Designing a Minibinder for a PadR Family Regulator

A tyrosine projects from a helix of the target, a PadR family transcriptional regulator from Candidatus Saccharibacteria. Beside it lie a proline and a leucine, with charged residues farther out. The binder, a 76-residue miniprotein, meets this surface with its first two helices. All structures and binding effects described here are computed, not measured.

Target sequence: MELNSQLLKGVLDGGILLAISARGELYGYELCSALATYGFDTVRSGSIYPALLRLERDGHIDSVLRSSPVGPDRKYYRITEKGIEYMQQFIEFWESMNQSINQLIREVQ

Starting binder sequence: SLEEILRFLKTFLINFREWRYERGKSPKIDELDEDDLDFIREFAKEFVDIFGGDDEEDVIKIFIFLIKLAIYVFNQ

Co-folded model of the target and the binder:
């Protein structure tokens, strides 16, 4: 098991929840596009869709399936109350880690 | 459980069709290219995490086989 892949997995989940919370209801492609505008353009869509399945399974998002006259059926995702709590914990953790890393960076400079 | 596996596979197929559509691929899935296989492998990793046993490679092969079978059925 690659330790870096587990770390990226946790950051991706936080990013997804932030994006859904900021934009409201999104389907998979719209989420990929939104993440790219925040600098997640190197994240493969093959990682985003399994992450959506995991987040839904864990109760952080839910979805509705909608048909389309043009193209396939799509799952539209919304953040849940449990997801908002997880997202807030992620934000606090990230800000704490960011402060620690920035202090170390300043010491190397 | 079988119900959880079928729900996983249904979600995969919905996402796979959407993903292929957004990449301009044929709505009929008659041949899997390298991009398709990469997408399938990422879901296989999640499948192993949820349902896996002792042999990760065998579980991945079973998942890929189940996906190919589902595609064949839907193409009928």
């Amino acid at each position: 098991m690659e330790l870096n892949s587990q770390l990226l997995k946790g950051v991706l989940d936080g990013g997804i929840l932030l994006a859904i919370s900021a934009r409201g209801e999104l389907y998979g492609y719209e989420l990929c596009s939104a993440l790219a505008t925040y600098g997640f353009d190197t994240v493969r869509s093959g990682s985003i869709y399994p992450a959506l399945l995991r987040l839904e399974r864990d109760g952080h998002i839910d979805s509705v399936l909608r048909s389309s006259p043009v193209g396939p059926d799509r799952k539209y995702y919304r953040i849940t109350e449990k997801g908002i709590e997880y997202m807030q914990q992620f934000i606090e953790f990230w800000e704490s880690m960011n402060q620690s890393i920035n202090q170390l960076i300043r010491e190397v400079q | 459980s079988l119900e959880e596996i079928l729900r996983f596979l249904k979600t995969f197929l919905i996402n796979f069709r959407e993903w292929r559509y957004e990449r301009g691929k044929s709505p009929k899935i008659d041949e899997l290219d390298e991009d398709d296989l990469d997408f399938i492998r990422e879901f296989a990793k999640e499948f192993v995490d949820i349902f896996g046993g002792d042999d990760e490679e065998d579980v991945i092969k079973i998942f890929i086989f189940l996906i190919k079978l589902a595609i064949y059925v839907f193409n009928q």

Each candidate makes substitutions in the binder and is compared with the working design, the best one so far.

1. What does E46F, in helix 2, do to the starting design?
Result: It is expected to hurt. E46 forms a salt bridge with target R54. Phenylalanine lies against target P50, L53 and R54 but cannot pair charges, and binder F43 loses contact with L53. The added packing apparently does not repay those losses.

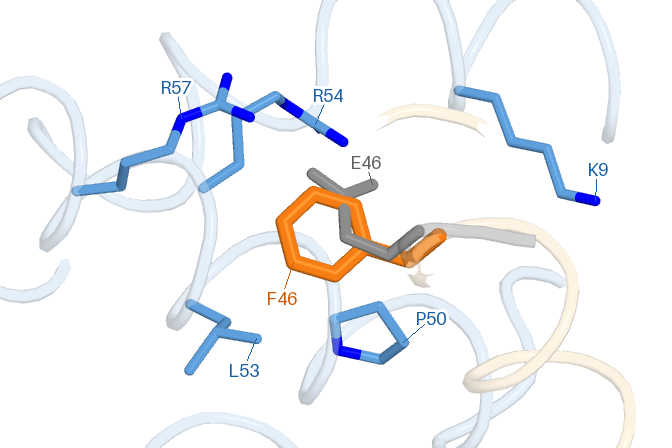
E46F near target P50, L53 and R54, with the old side chain gray, the new one orange and target residues blue. Here and below, any dashes link polar atoms that lie close in one sampled model; the text counts only contacts that most of the models share.

2. How does N15M/Y21F, in helix 1, fare?
Result: This candidate is expected to be a stronger binder and becomes the working design. N15 touches only target Y49, while the longer, nonpolar methionine also reaches L52 and L53. F21 keeps the tyrosine's contacts with target G71 and P72 and adds V70. Binder E22 also gains a hydrogen bond to target Y27. Wider hydrophobic coverage is a plausible reason, though neither substitution can be credited alone.

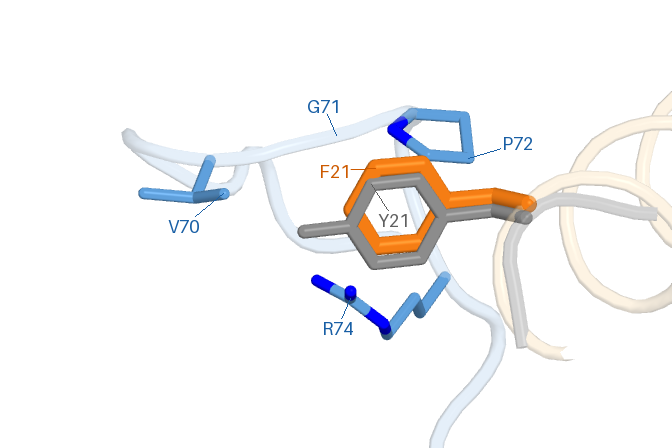
Y21F beside target V70, G71 and P72.

3. What happens with E22R, late in helix 1?
Result: A weaker binder is expected. Arginine preserves the contacts with target Y27 and Y29, but the salt bridge to target R74 gives way to two neighboring positive charges. Binder E18 also stops packing against R74. Repulsion is the likely cause.

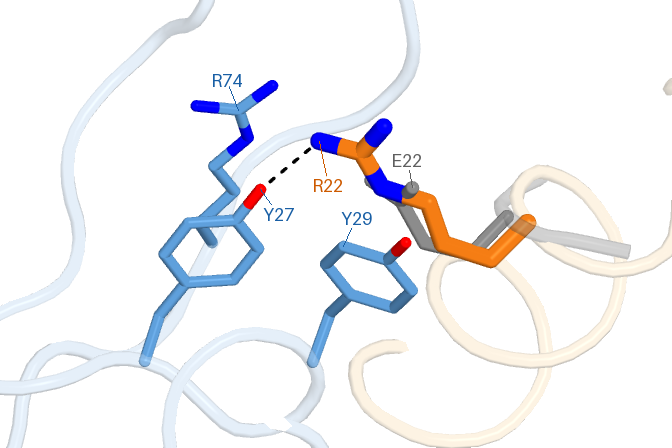
E22R with target Y27, Y29 and R74.

4. What is the effect of R7F, early in helix 1?
Result: The substitution is expected to help and is carried forward. R7 has no lasting contact with the target, whereas phenylalanine rests against target E56 and R57. Binder T11 also gains a hydrogen bond to target K75. Charged side chains have nonpolar stems, which probably give the ring a surface to cover.

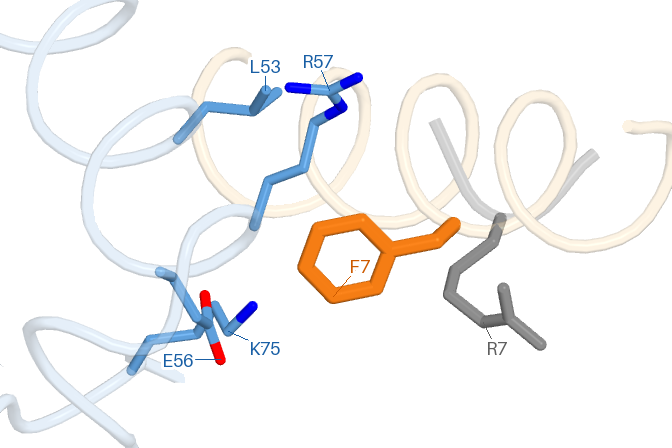
R7F near target E56 and R57.

5. Where does I14L/E18Q, in helix 1, lead?
Result: To what is expected to be a much weaker binder. E18 packs among target Y27, Y49 and R74, hydrogen bonding to Y49 and the backbone of G28 and Y29. Neutral glutamine loses these bonds and only grazes its neighbors. L14 keeps the isoleucine's contact with target L65 but not with K75. Losing the glutamate's network probably matters more, although the two changes are not separated.

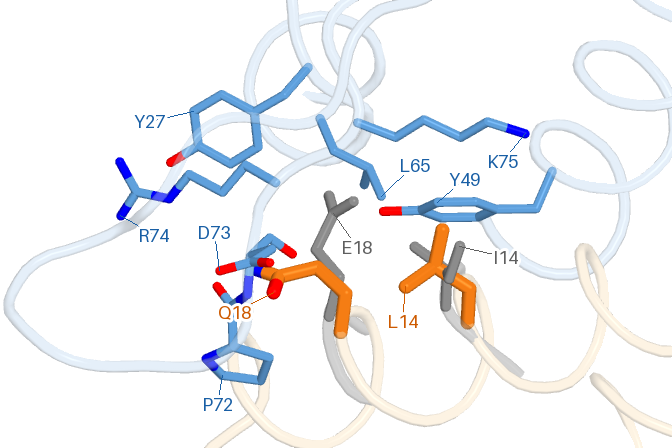
I14L/E18Q with target Y27, Y49, L65, R74 and K75.

6. How does M15Y/E46D, spanning both interface helices, compare?
Result: The pair is expected to hurt. Y15 gains a hydrogen bond to target Y77 but gives up the methionine's contact with L52. The shorter D46 still pairs with target R54, yet no longer touches P50. Either loss of nonpolar contact could outweigh the new bond.

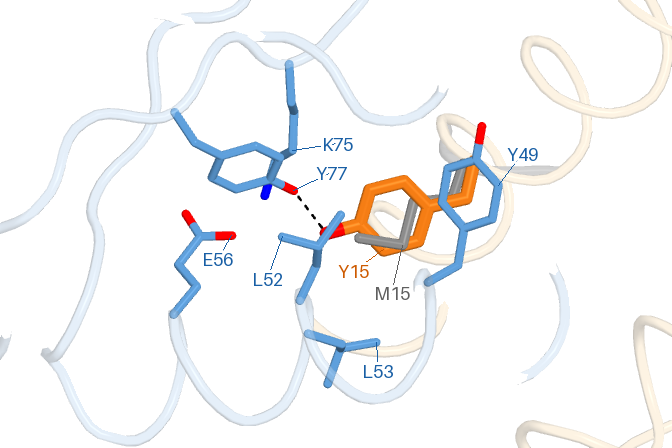
M15Y among target Y49, L52, L53 and Y77.

7. What follows from T11E, in helix 1?
Result: Binding is expected to weaken. Threonine touches target L53 and hydrogen bonds to K75. Glutamate keeps the L53 contact and forms a salt bridge with K75, but it also approaches the negative target E56, which binder F7 stops touching. With both charges nearby, a small neutral residue seems the better fit.

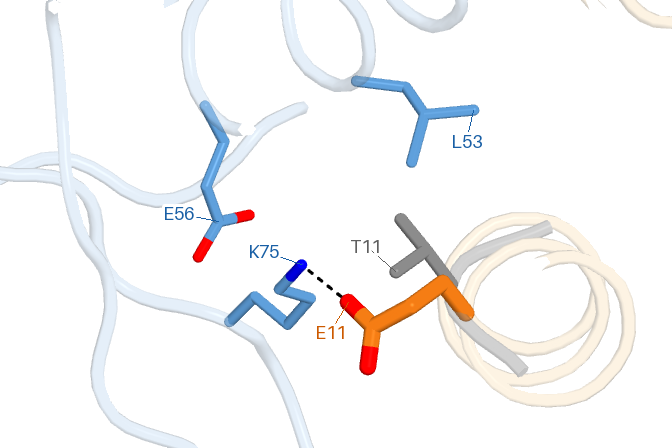
T11E with target L53, E56 and K75.

8. What about two leucines, E18L/F43L?
Result: This is expected to be a far weaker binder. No reliable bound arrangement emerges, so the new contacts are unknown. Leucine cannot make the hydrogen bonds of E18, and it is smaller than the F43 ring that covers target Y49, P50 and L53. Either change could be responsible.

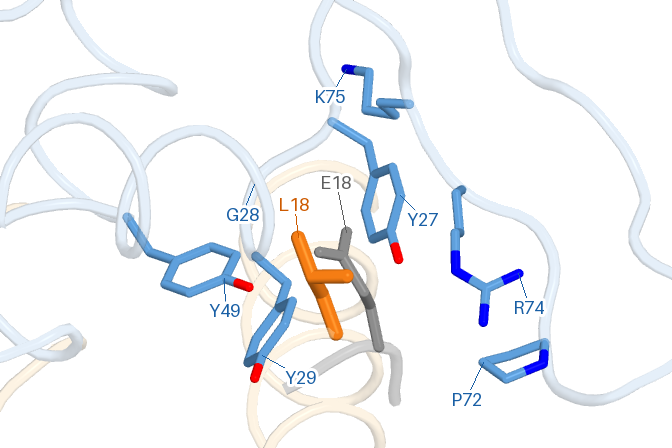
E18L laid onto the earlier design's pose, near target Y27, G28, Y29 and Y49.

9. How does helix 2 respond to F43V/E46W?
Result: The substitutions are expected to hurt badly. Valine retains only target P50 of the three residues under F43. Tryptophan lies against target P50 and R54 but forfeits the salt bridge. Extra bulk at 46 apparently cannot make up for the lost ring and charge.

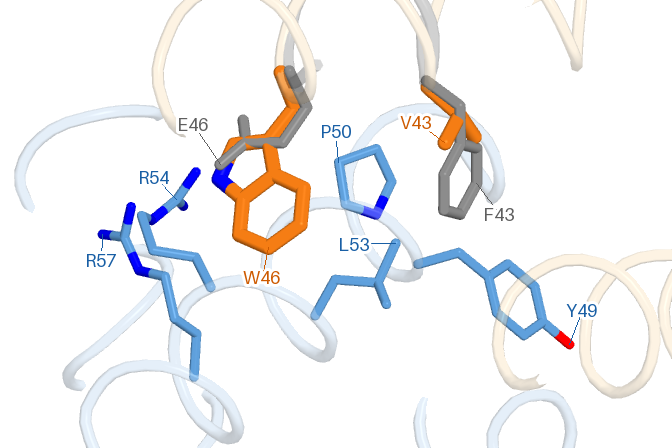
F43V/E46W facing target Y49, P50, L53 and R54.

10. What does F8K, in helix 1, bring?
Result: A much weaker binder is expected. Like phenylalanine, lysine touches target L53, but it brings a positive charge close to target R57, and binder I50 loses its contact with that arginine. Repulsion and poorer hydrophobic cover for the leucine probably both contribute.

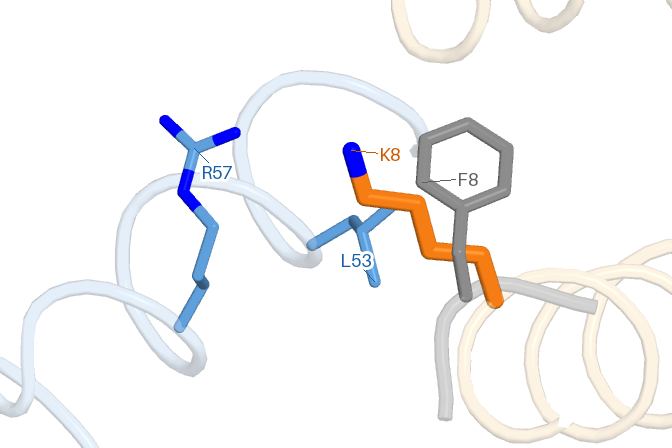
F8K beside target L53 and R57.

11. What comes of R23K/I71D, in helices 1 and 3?
Result: The pair is expected to help, and this candidate becomes the working design. R23 hydrogen bonds to target S45, while lysine merely brushes Y29. Position 71 has no persistent target contact before or after. Binder W19 and E22 gain packing on target Y29 and Y27, respectively, which may contribute, but the substituted residues' own contacts do not explain the gain.

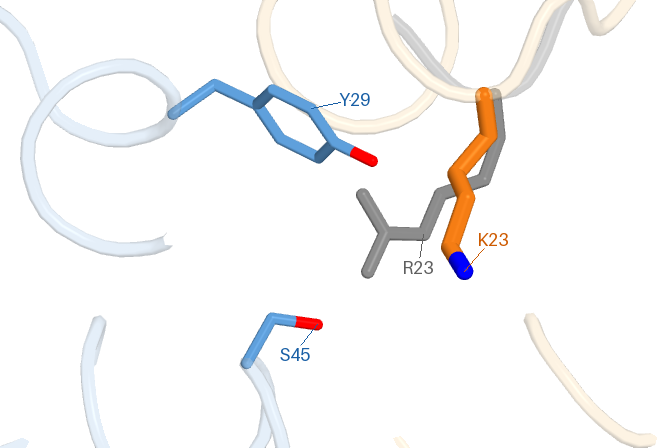
R23K near target Y29 and S45.

12. How does F43M perform in helix 2?
Result: It is expected to be a weaker binder. Methionine still touches target Y49 and P50 but loses L53. Binder F7 and M15 also lose target R57 and L52, respectively. This lone substitution suggests that hydrophobicity is not enough at 43, and that the ring's breadth matters.

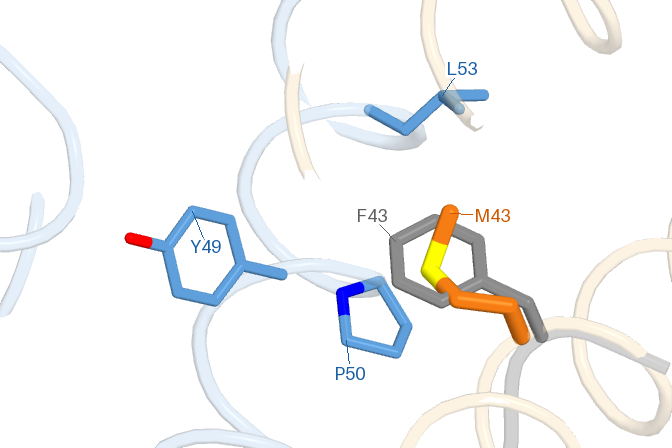
F43M against target Y49, P50 and L53.

13. What is the outcome of E42S/I50K, both in helix 2?
Result: They are expected to hurt considerably. Serine keeps the glutamate's contact with target G46 and adds a hydrogen bond to its backbone. Lysine, like isoleucine, lies against target R57, but now sets like charges together, and binder F7 loses that arginine. Binder E46 gains a salt bridge to R57, evidently without rescuing the design. The lysine is the likelier culprit, though it is not tested alone.

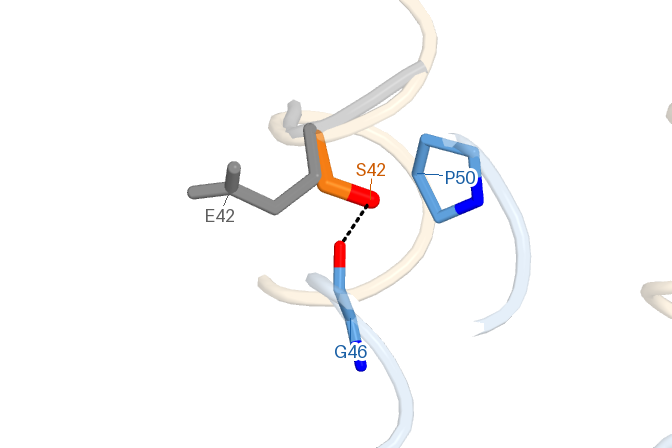
E42S near target G46 and P50.

14. How does F7R/F43N, with one change in each interface helix, turn out?
Result: The candidate is expected to be a far weaker binder. Restoring R7 removes the packing on target E56 and R57, undoing the gain of candidate 4. Small, polar N43 touches only target P50, leaving Y49 and L53. Both losses probably count.

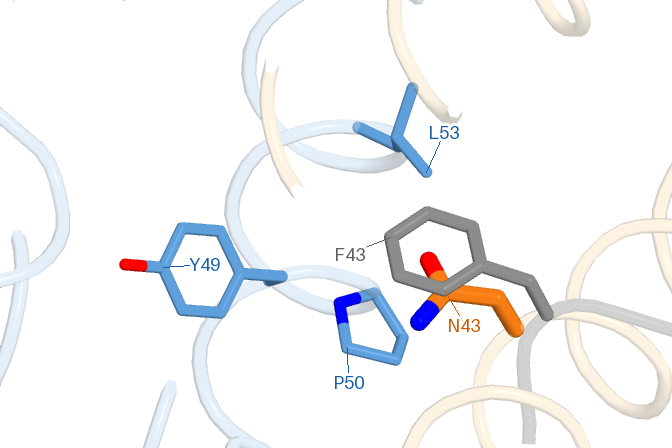
F43N with target Y49, P50 and L53.

15. What happens with E18R/D35N, in helices 1 and 2?
Result: This pair is expected to hurt severely, and the complex cannot be modelled with confidence. D35 only skims target R44, whereas E18 holds several hydrogen bonds. Arginine cannot accept those bonds and would bring positive charge near target R74, so position 18 is the more plausible cause.

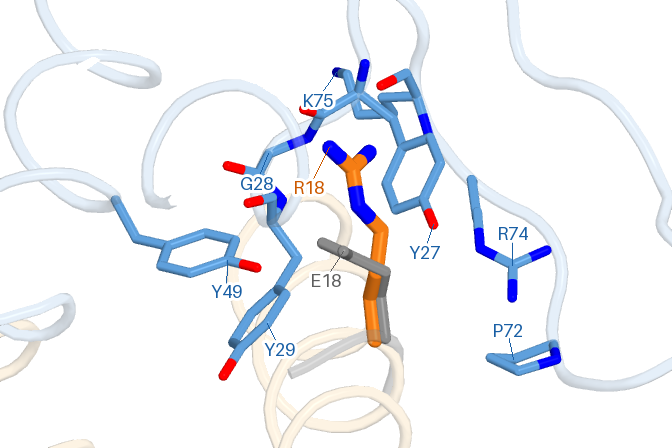
E18R laid onto the earlier design's pose, near target Y27, Y29, Y49 and R74.

16. What does W19L/K23S do at the end of helix 1?
Result: Predicted binding is about the same, and the working design stays. Leucine packs against target Y29 and S45, giving up the tryptophan's Y49 contact and its hydrogen bond to S45. Serine loses the lysine's faint touch on Y29. This edge of the interface appears tolerant.

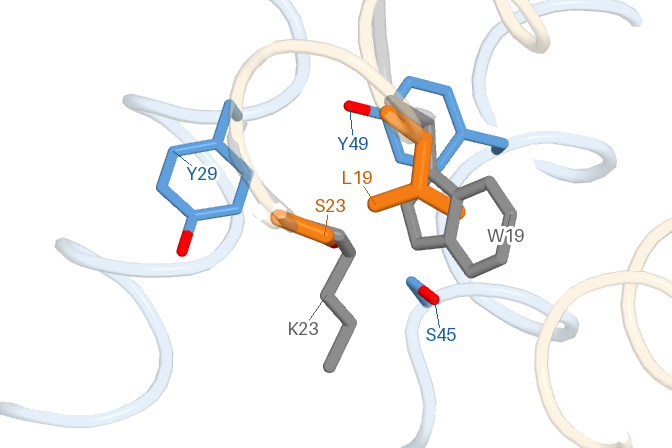
W19L/K23S near target Y29, S45 and Y49.

17. And L2E, near the binder's N-terminus?
Result: Little change in binding is expected, and the substitution is not kept. Neither leucine nor glutamate makes a sustained target contact here, which probably explains the indifference.

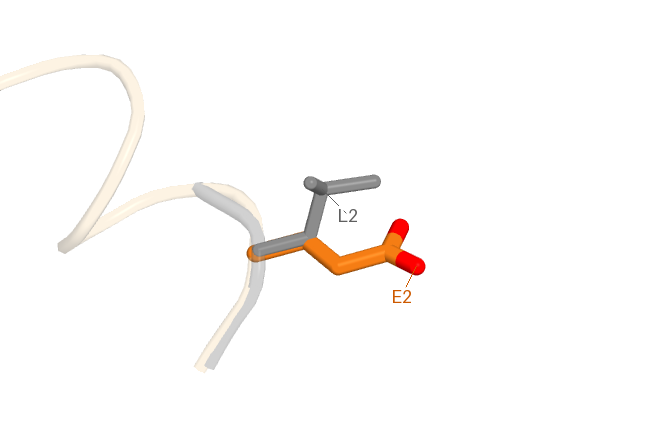
L2E, with no target residue close enough to be drawn.

The best design overall is candidate 11, carrying R7F/N15M/Y21F/R23K/I71D. It is expected to be a much stronger binder than the start, and its interface is modelled with confidence.

Final binder sequence: SLEEILFFLKTFLIMFREWRFEKGKSPKIDELDEDDLDFIREFAKEFVDIFGGDDEEDVIKIFIFLIKLADYVFNQ

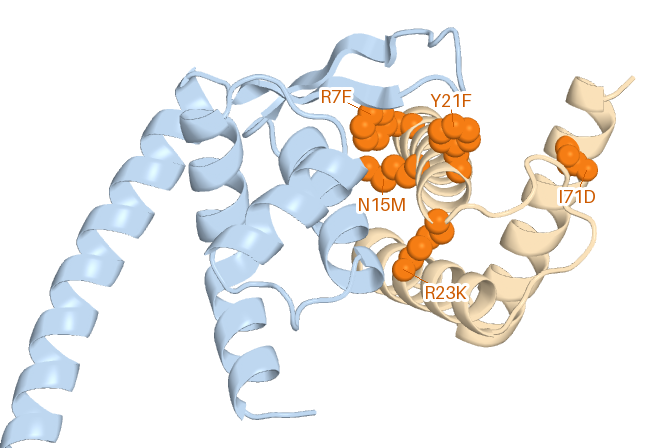
The final complex, with the target pale blue, the binder pale orange and side chains that differ from the start as orange spheres.

What does this target want from a binder? The predictions favor hydrophobic cover over target Y49, P50, L52 and L53, supplied by binder F8, M15 and F43. Every candidate replacing F43 fares worse. At the margins they favor phenylalanine at 7 against target E56 and R57, and they retain nonpolar I14 on target L65, F21 on the V70 to P72 loop and I50 on R57, though those three are never varied alone.

The predictions also favor three binder glutamates: E18 hydrogen bonded to target Y49 and the Y29 backbone, E22 paired with R74, and E46 paired with R54. All candidates replacing E18 fare far worse, although each carries a second substitution. Position 11 seems to suit a small, neutral hydrogen bonder, while 2, 19 and 23 appear more forgiving.

The changes to avoid, by these predictions, are positive charge facing target R57 or R74, negative charge beside E56, a smaller side chain at 43, and trading the salt bridge at 46 for aromatic bulk.